# A nanobody against a LamB/YcsF family protein

The surface covered by this nanobody centres on a helical stretch near the C terminus of its target, a LamB/YcsF family protein from Nonlabens. Hydrophobic side chains lie there beside a lysine, with an N-terminal segment and loops nearby.

Target sequence: MKIIDLNCDLGEGMSNDELIMPHISSCNIACGGHAGDADSIKSSLQLAQKFNVRAGAHPSFEDRENFGRLKLDWSRARFRESVTRQLQLFTTTAADLQMKWHHIKMHGALYHATAHEESFAQWTVEWLQEFYPQKPIYSLPKSLLHDKCKEAGQPFIAEAFVDRAYLKNGSLVPRSQQEAVHETTEQALHQLISMAHHNQVTTLDGAHLELIADTYCIHGDNVKLVMQLPVLVKQLHQNQIQVAKYKA

Starting nanobody: EVQLVESGGGLVQPGGSLRLSCAASGFTNLGSYLIGWVRRAPGKGEELVAYMLAEVGSTWYADSVKGRFTISADISKNTAYLQMNSLRVEDTAVYYCAREFSLRYGRIYADYWGQGTLVTVSS

Predicted starting complex, target first:
């Protein structure tokens, strides 16, 4: 039986968090950048506590109109000011509820910028070492951020995606392409078995890519897959994979 | 040809009830598809009201209708339903049935849509 962490972005206004939370082991709560506010953070934290799900902060470029999916041209100072304020909203809310929190995962364009661009990766490690040296960040394995976190001694949790197709170079197929999203339990199950048991993923063109991950993501806007989470979790268990259950 | 045909709309007083039907043709086993009800009020955008995947037994409701509306299906008739109780003036909208929908940036996309049925809640 292999135990995995299954994560999902929540508090994003999809109104399906209650369908998702019982079936995952960690969640990434929108912190007011692309979505969310103090009330939604509070609701998401309370729901996570109810189901013993590890909660993390999900900061973003401050662009609600584009859901944080367009890269903004931030300076180092703007990056630090914004992500600190988003984290303070999240951490203050968690403290007011007397709840612990586990991790940080950037959202959308900021996720990719911090993983692949020298400036954003460096700013992120500096910021984490200064304010959150004991908190892991979820990001891409073999990225610039992964390397910089190793060098700095910053906790890092490598993330893979259950519901997204991969290219041969290890990146995700762009969401604009028809085949970018796995919407069936058969596709999701096959990909997660490959990653969890065999440390590999089958790319869109049929090649096999080595992929070693510590957490596995499903997206809440993948409505068809979300509705099938109880089936998927049962099928995972039948294939010797169990979603982690953390102690309260 | 896949078709979704809504019916059951009409004029009702606040507090009343209506049952909408979405009769499907051109495919079988409605329960294997993601089926949803979307509404569009005058001058407003689309709102996802409820959806289900019947073969799994999963349902979802918008907060604005939770506890008042019930989505269901009769697989033998290849038909989905929306039972609407305790109707309010703000429920006034054209209600559409949608199959295999997805969400992008607050927009709802589906492979097939019905033509809609009008629900008017008025004194």
């Amino acid at each position: 039986m292999k135990i995995i962490d299954l994560n999902c972005d929540l508090g994003e206004g999809m109104s399906n968090d209650e369908l998702i939370m019982p079936h995952i082991s960690s969640c990434n709560i929108a912190c007011g950048g692309h979505a969310g506010d103090a009330d939604s953070i509070k609701s998401s934290l309370q729901l996570a506590q109810k189901f013993n799900v590890r909660a993390g902060a999900h900061p973003s470029f401050e662009d609600r109109e584009n859901f944080g999916r367009l890269k903004l041209d931030w300076s180092r100072a703007r990056f630090r000011e914004s992500v600190t304020r988003q984290l303070q909203l999240f951490t203050t809310t968690a403290a007011d509820l007397q709840m612990k929190w586990h991790h940080i995962k950037m959202h959308g364009a900021l996720y990719h910028a911090t993983a692949h661009e020298e400036s954003f990766a460096q700013w992120t490690v500096e910021w984490l070492q200064e304010f959150y040296p004991q908190k892991p960040i979820y990001s891409l394995p073999k990225s610039l951020l992964h390397d910089k976190c190793k060098e700095a001694g910053q906790p890092f949790i490598a993330e893979a995606f259950v519901d997204r197709a991969y290219l041969k170079n290890g990146s995700l197929v762009p969401r604009s392409q028809q085949e970018a999203v796995h919407e069936t339990t058969e596709q999701a199950l096959h990909q997660l078995i490959s990653m969890a048991h065999h440390n590999q993923v089958t790319t869109l063109d049929g090649a096999h890519l080595e992929l070693i991950a510590d957490t596995y993501c499903i997206h809440g806007d993948n409505v068809k897959l979300v509705m099938q989470l109880p089936v998927l979790v049962k099928q995972l268990h039948q294939n010797q994979i169990q979603v982690a259950k953390y102690k309260a | 040809e896949v078709q979704l045909v809504e019916s059951g709309g009409g004029l009702v007083q606040p507090g009343g009830s209506l049952r909408l039907s979405c009769a499907a043709s051109g495919f079988t086993n409605l329960g294997s598809y993601l089926i949803g009800w979307v509404r569009r009020a005058p001058g407003k955008g689309e709102e996802l009201v409820a959806y289900m995947l019947a073969e799994v037994g999963s349902t979802w409701y918008a907060d604005s209708v939770k506890g008042r509306f019930t989505i269901s299906a009769d697989i033998s008739k290849n038909t989905a339903y929306l039972q609407m109780n305790s109707l309010r003036v703000e429920d006034t909208a054209v209600y559409y049935c949608a199959r295999e929908f997805s969400l992008r940036y607050g927009r709802i996309y589906a492979d097939y849509w019905g033509q809609g049925t009008l629900v008017t809640v008025s004194s």

All structures and outcomes here are computed predictions, and none has been tested experimentally. Residues are numbered sequentially along each chain, not by an antibody scheme. Each trial edits the binder and is compared with the reference, the best design so far.

## The CDRs around the target helix

Trial 1. Does M52L, in CDR2, improve or worsen binding?

Result: It worsens predicted binding. Binder Met52 only grazes target Met227, yet with leucine the nanobody cannot be placed reliably. So light a contact does not explain the loss.

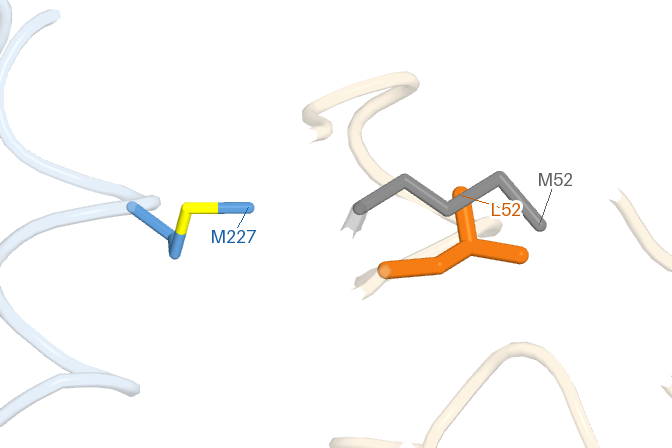
M52L beside target Met227, with the old side chain gray, the new one orange and the target's residues blue. Each close-up shows one of several predicted models, with close polar atoms joined by dashes; a bond that most other predictions lack is treated as absent in the text.

Trial 2. What verdict would you give S32E with L34I, both in CDR1?

Result: Unfavourable; predicted binding goes down. In the reference, binder Ser32 brushes target Lys224, and binder Leu34 rests on target Val223 and Lys224. Glutamate near lysine might seem attractive, but the variant has no dependable placement, and neither edit can be blamed alone.

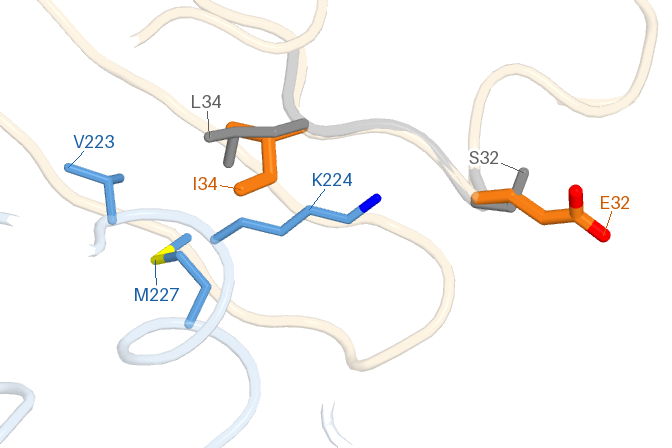
S32E and L34I laid onto the reference pose, with target Val223, Lys224 and Met227.

## CDR3 and its neighbours

Trial 3. Does the CDR3 variant with F101E and L103I gain or lose affinity?

Result: It is predicted to lose a great deal. Binder Phe101 and Leu103 both lie against target Val223, and after the edits no clear binding mode emerges. A charge beside that hydrophobic side chain may be costly, though the altered branching at 103 could also matter.

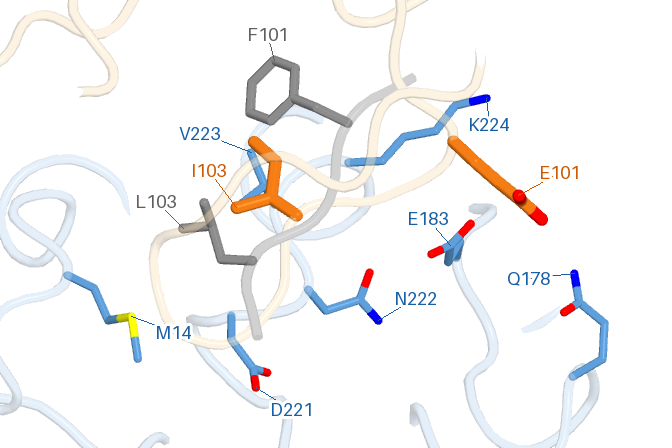
F101E and L103I laid onto the reference pose, with target residues including Asp221, Val223 and Lys224.

Trial 4. Does F101I alone improve or worsen binding?

Result: It improves predicted binding and enters the reference. Binder Ile101 makes less contact with target Val223 than phenylalanine does, but hydrogen bonds appear elsewhere, from binder Trp60 to the target's Met14 backbone and from binder Asp63 to target Ser15. Binder Tyr105 also trades target Arg69 for Arg175. The smaller hydrophobic side chain may let the nanobody settle differently.

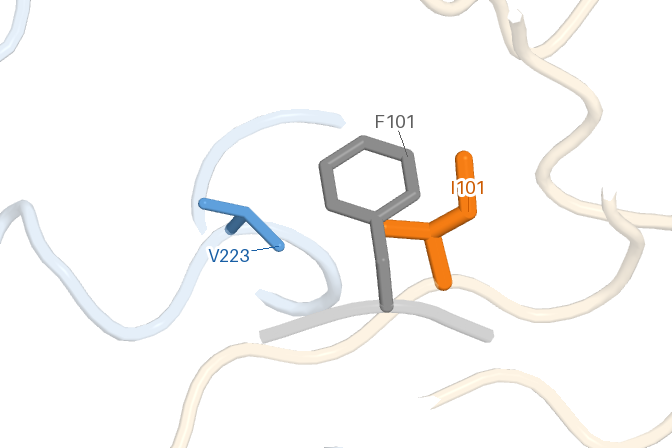
F101I beside target Val223.

Trial 5. What verdict would you give E100D with Y105W, both in CDR3?

Result: Very favourable; predicted binding rises sharply, and both edits are carried forward. Binder Asp100 keeps the salt bridge to target Lys224 with a shorter side chain. Binder Trp105 still lies against target Arg175 and Ser176, without tyrosine's hydrogen bonds to their backbone, and binder Ser102 now meets target Lys224. CDR3 may fit more closely around the lysine, but the credit cannot be divided between the edits.

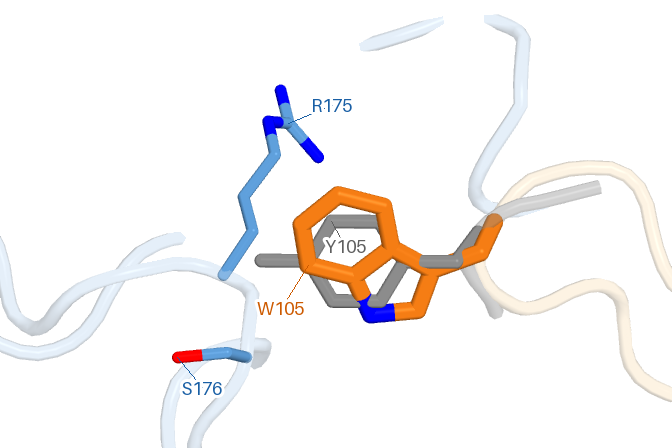
Y105W beside target Arg175 and Ser176.

Trial 6. Does the variant with M52L in CDR2 and S102T in CDR3 gain or lose affinity?

Result: It loses much of its predicted affinity. The reference has binder Met52 skimming target Met227 and binder Ser102 against target Lys224, whereas the variant's placement is uncertain. M52L is already unfavourable in the starting design, so this pair says little about threonine itself.

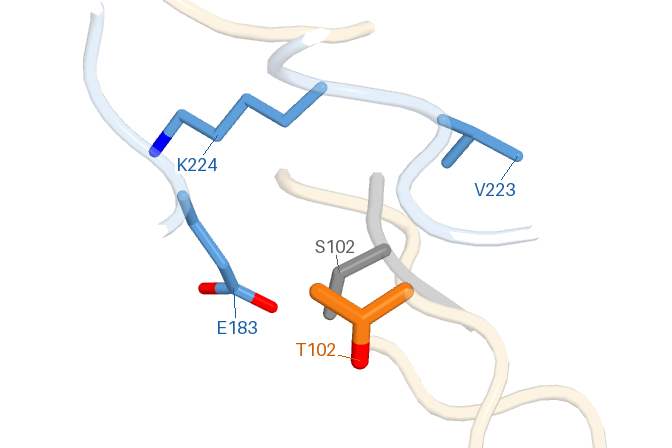
S102T with target Glu183, Val223 and Lys224.

Trial 7. Does S102T on its own improve or worsen binding?

Result: It worsens predicted binding. Binder Thr102 retains serine's contact with target Lys224 and adds a hydrogen bond to target Glu183, so the contacts do not account for the decline. An extra hydrogen bond need not be a net gain, since polar groups give up water to form it.

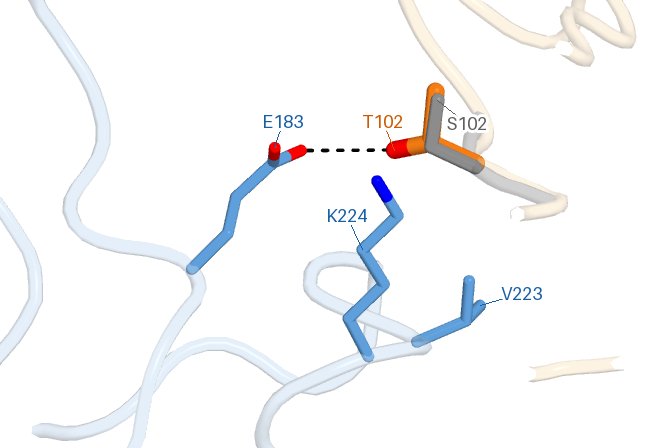
The single edit S102T near target Glu183, Val223 and Lys224.

## CDR1 and CDR2 around target Met227

Trial 8. What verdict would you give L34G in CDR1 with S58T in CDR2?

Result: Strongly unfavourable; predicted binding drops steeply. Binder Leu34 covers target Val223, Lys224 and Met227, while binder Ser58 touches that methionine and hydrogen bonds to its backbone. The variant finds no convincing position. Stripping away leucine's hydrophobic side chain is a plausible cause, but this trial does not isolate it.

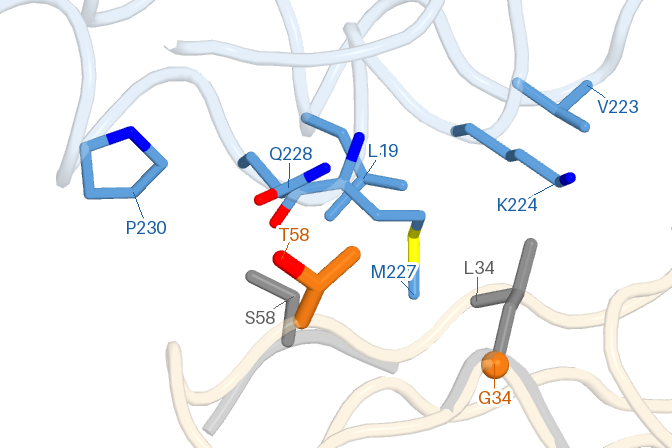
L34G and S58T laid onto the reference pose, with target residues including Val223, Lys224 and Met227.

Trial 9. Does the CDR2 variant V56W gain or lose affinity?

Result: It is predicted to lose affinity heavily. Binder Val56 sits against target Pro230 and Val231, and with tryptophan the complex cannot be modelled with confidence. The large indole ring probably needs more room than this part of the helix offers.

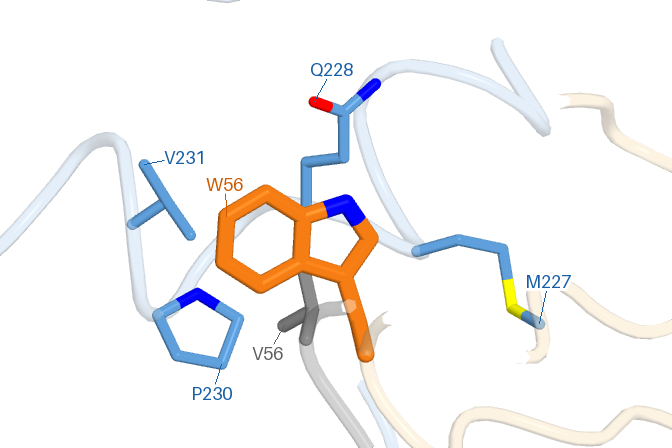
V56W with target Met227, Gln228, Pro230 and Val231.

Trial 10. Does V56F improve or worsen binding?

Result: It greatly worsens predicted binding. Binder Phe56 still meets target Val231 but exchanges Pro230 for Gln228. Over in CDR3, binder Ser102 loses target Lys224, and binder Trp105 loses target Ser176. Both aromatic edits fit the idea that bulk here disturbs the seating of the whole nanobody.

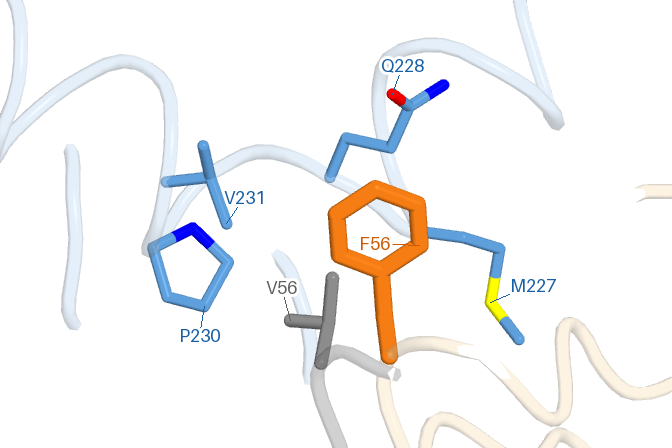
V56F with target Met227, Gln228, Pro230 and Val231.

Trial 11. What verdict would you give S58P, in CDR2?

Result: Neutral; predicted binding is about flat, and the reference keeps serine. Binder Pro58 stays against target Met227 but lacks serine's hydrogen bond to its backbone. That bond may contribute little, or proline's nonpolar ring may make up for it.

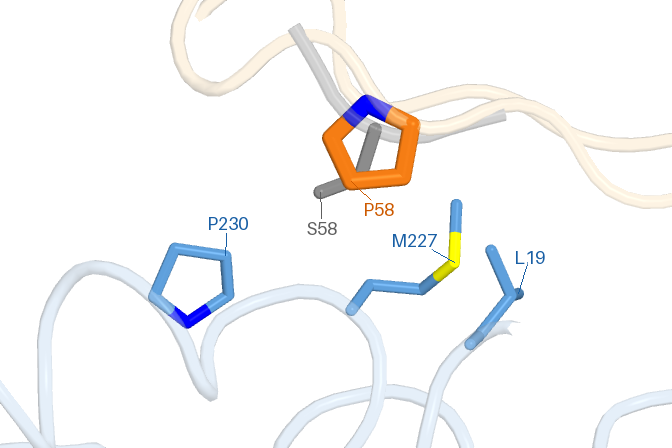
S58P beside target Leu19, Met227 and Pro230.

## The target loop at Arg175

Trial 12. Does the CDR3 variant W105G gain or lose affinity?

Result: Neither; predicted affinity is essentially unchanged, and tryptophan stays. Binder Trp105 lies on target Arg175 and Ser176, whereas glycine makes no consistent target contact. The ring therefore seems dispensable. This hints that E100D matters in trial 5, although that edit is not tested alone.

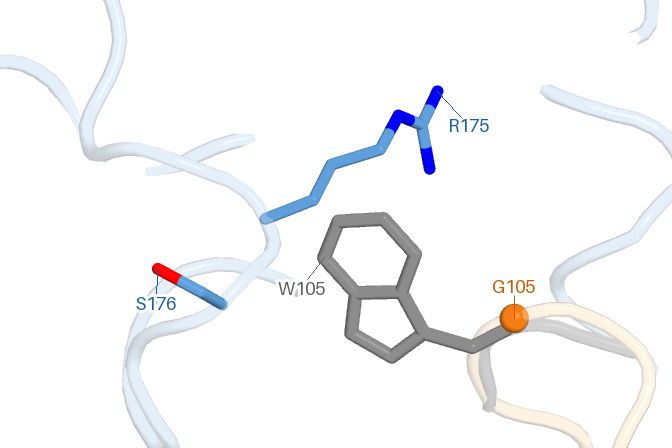
W105G beside target Arg175 and Ser176.

## The helix face and neighbouring target Leu19

Trial 13. Does S58R, in CDR2, improve or worsen binding?

Result: It greatly improves predicted binding and joins the reference. Where serine reaches only target Met227, binder Arg58 hydrogen bonds to the backbones of target Leu19, Val226 and Met227 and lies along Leu19, Met227 and Pro230. Arginine seems to suit this site twice over: its long stem can cover hydrophobic surface, while its guanidinium tip can donate hydrogen bonds to carbonyls in separate target segments.

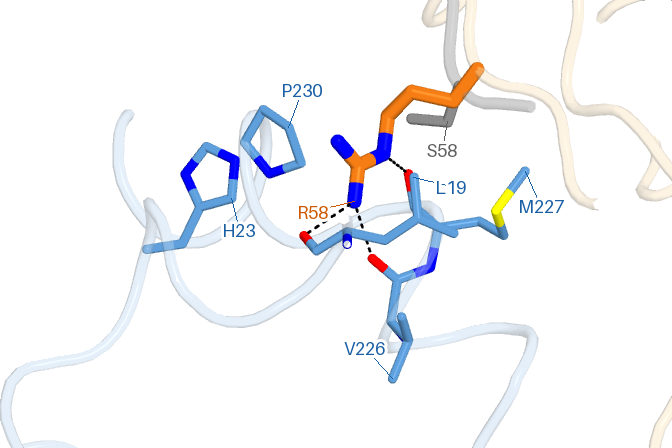
S58R among target Leu19, His23, Val226, Met227 and Pro230.

Trial 14. What verdict would you give L34M, in CDR1?

Result: Neutral; modelled binding holds level, and leucine is retained. Binder Met34 covers the same target residues, Val223, Lys224 and Met227. A flexible hydrophobic side chain of similar size apparently does the same job.

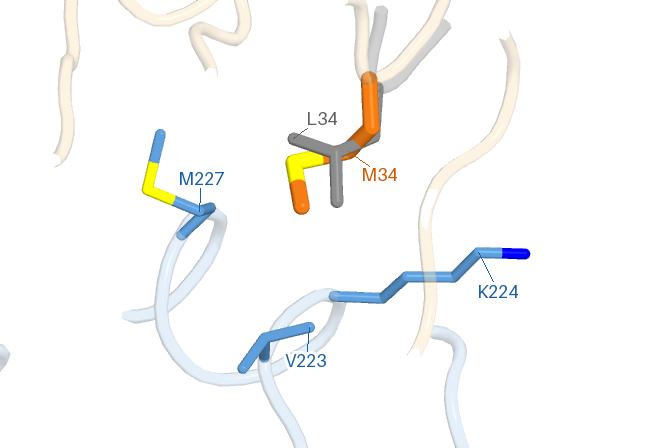
L34M against target Val223, Lys224 and Met227.

Trial 15. Does the CDR2 variant with Y51L and L53N gain or lose affinity?

Result: It loses predicted affinity. Binder Tyr51 spans target Val223 and Met227, but leucine reaches only the valine. Binder Leu53 rests on target Met227 and Gln228, which asparagine merely brushes. Although binder Trp60 gains contact with the methionine, thinner hydrophobic cover there probably explains the loss, with each edit's share unknown.

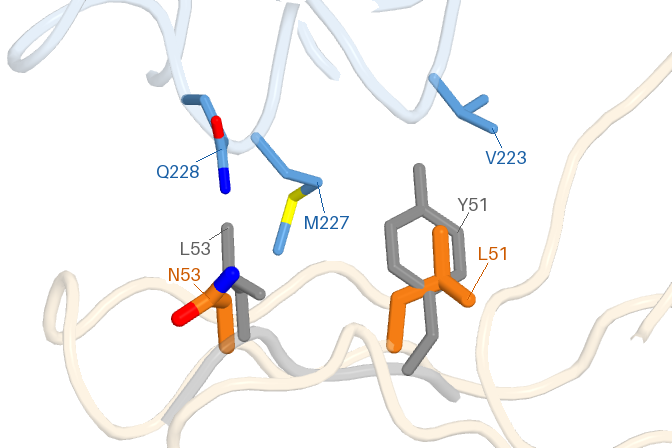
Y51L and L53N with target Val223, Met227 and Gln228.

Trial 16. Does V56A, in CDR2, improve or worsen binding?

Result: It worsens computed binding. Binder Val56 contacts target Val231 in the current reference; alanine loses that contact and only grazes target Met227. Taken with the aromatic edits, this suggests a position that needs enough side chain to reach the helix but has little room to spare.

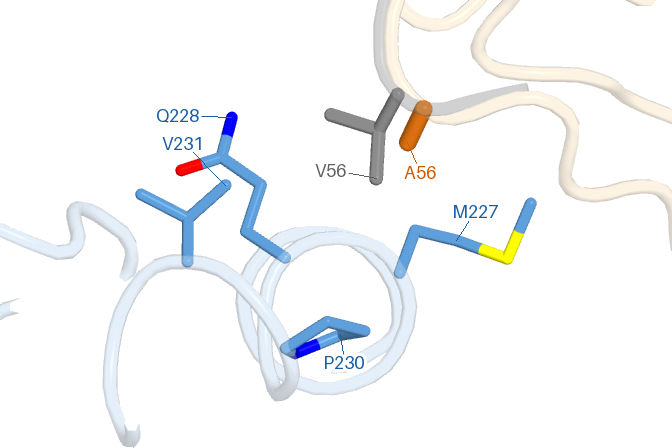
V56A with target Met227, Gln228, Pro230 and Val231.

Trial 17. What verdict would you give R58D, in CDR2?

Result: Very unfavourable; predicted binding falls sharply. Binder Arg58 links the backbones of target Leu19, Val226 and Met227, whereas the aspartate variant has no reliable placement. Short length alone seems an incomplete explanation, since serine and proline both allow a defined complex. A negative charge facing carbonyl oxygens is probably an added penalty.

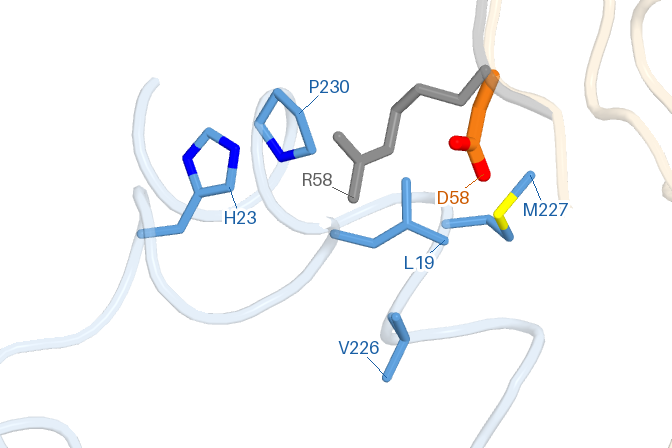
R58D laid onto the reference pose, with target Leu19, His23, Val226, Met227 and Pro230.

## The whole interface

The best design carries S58R, E100D, F101I and Y105W. It is predicted to bind far better than the starting nanobody, with a confidently modelled interface.

Final nanobody: EVQLVESGGGLVQPGGSLRLSCAASGFTNLGSYLIGWVRRAPGKGEELVAYMLAEVGRTWYADSVKGRFTISADISKNTAYLQMNSLRVEDTAVYYCARDISLRWGRIYADYWGQGTLVTVSS

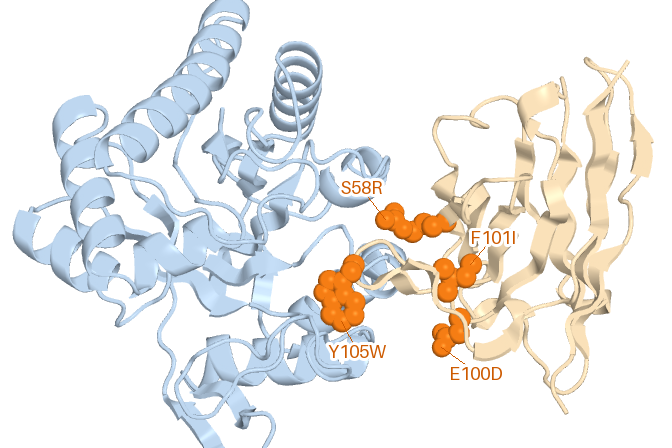
The final complex, with the target pale blue, the binder pale orange and side chains that differ from the start as orange spheres.

The predictions favour hydrophobic cover over target Val223, Met227 and Val231, supplied by binder Leu34, Tyr51, Leu53, Val56 and Leu103. Methionine also serves at binder position 34, valine is the best fit tried at 56, and isoleucine is preferred to phenylalanine at 101.

Around that patch, they favour arginine at binder position 58 to engage the target backbone. The best design also pairs an acidic side chain, binder Asp100, with target Lys224, keeps a small serine at binder position 102, and holds the target's Met14 and Ser15 loop through binder Trp60 and Asp63. A large side chain at binder position 105 appears optional.

In the binder, the predictions argue against aromatic rings or alanine at 56, aspartate at 58, leucine at 52 and threonine at 102. Glycine at 34, glutamate at 101 and reduced hydrophobic cover at 51 and 53 also look best avoided, though that evidence comes only from paired edits.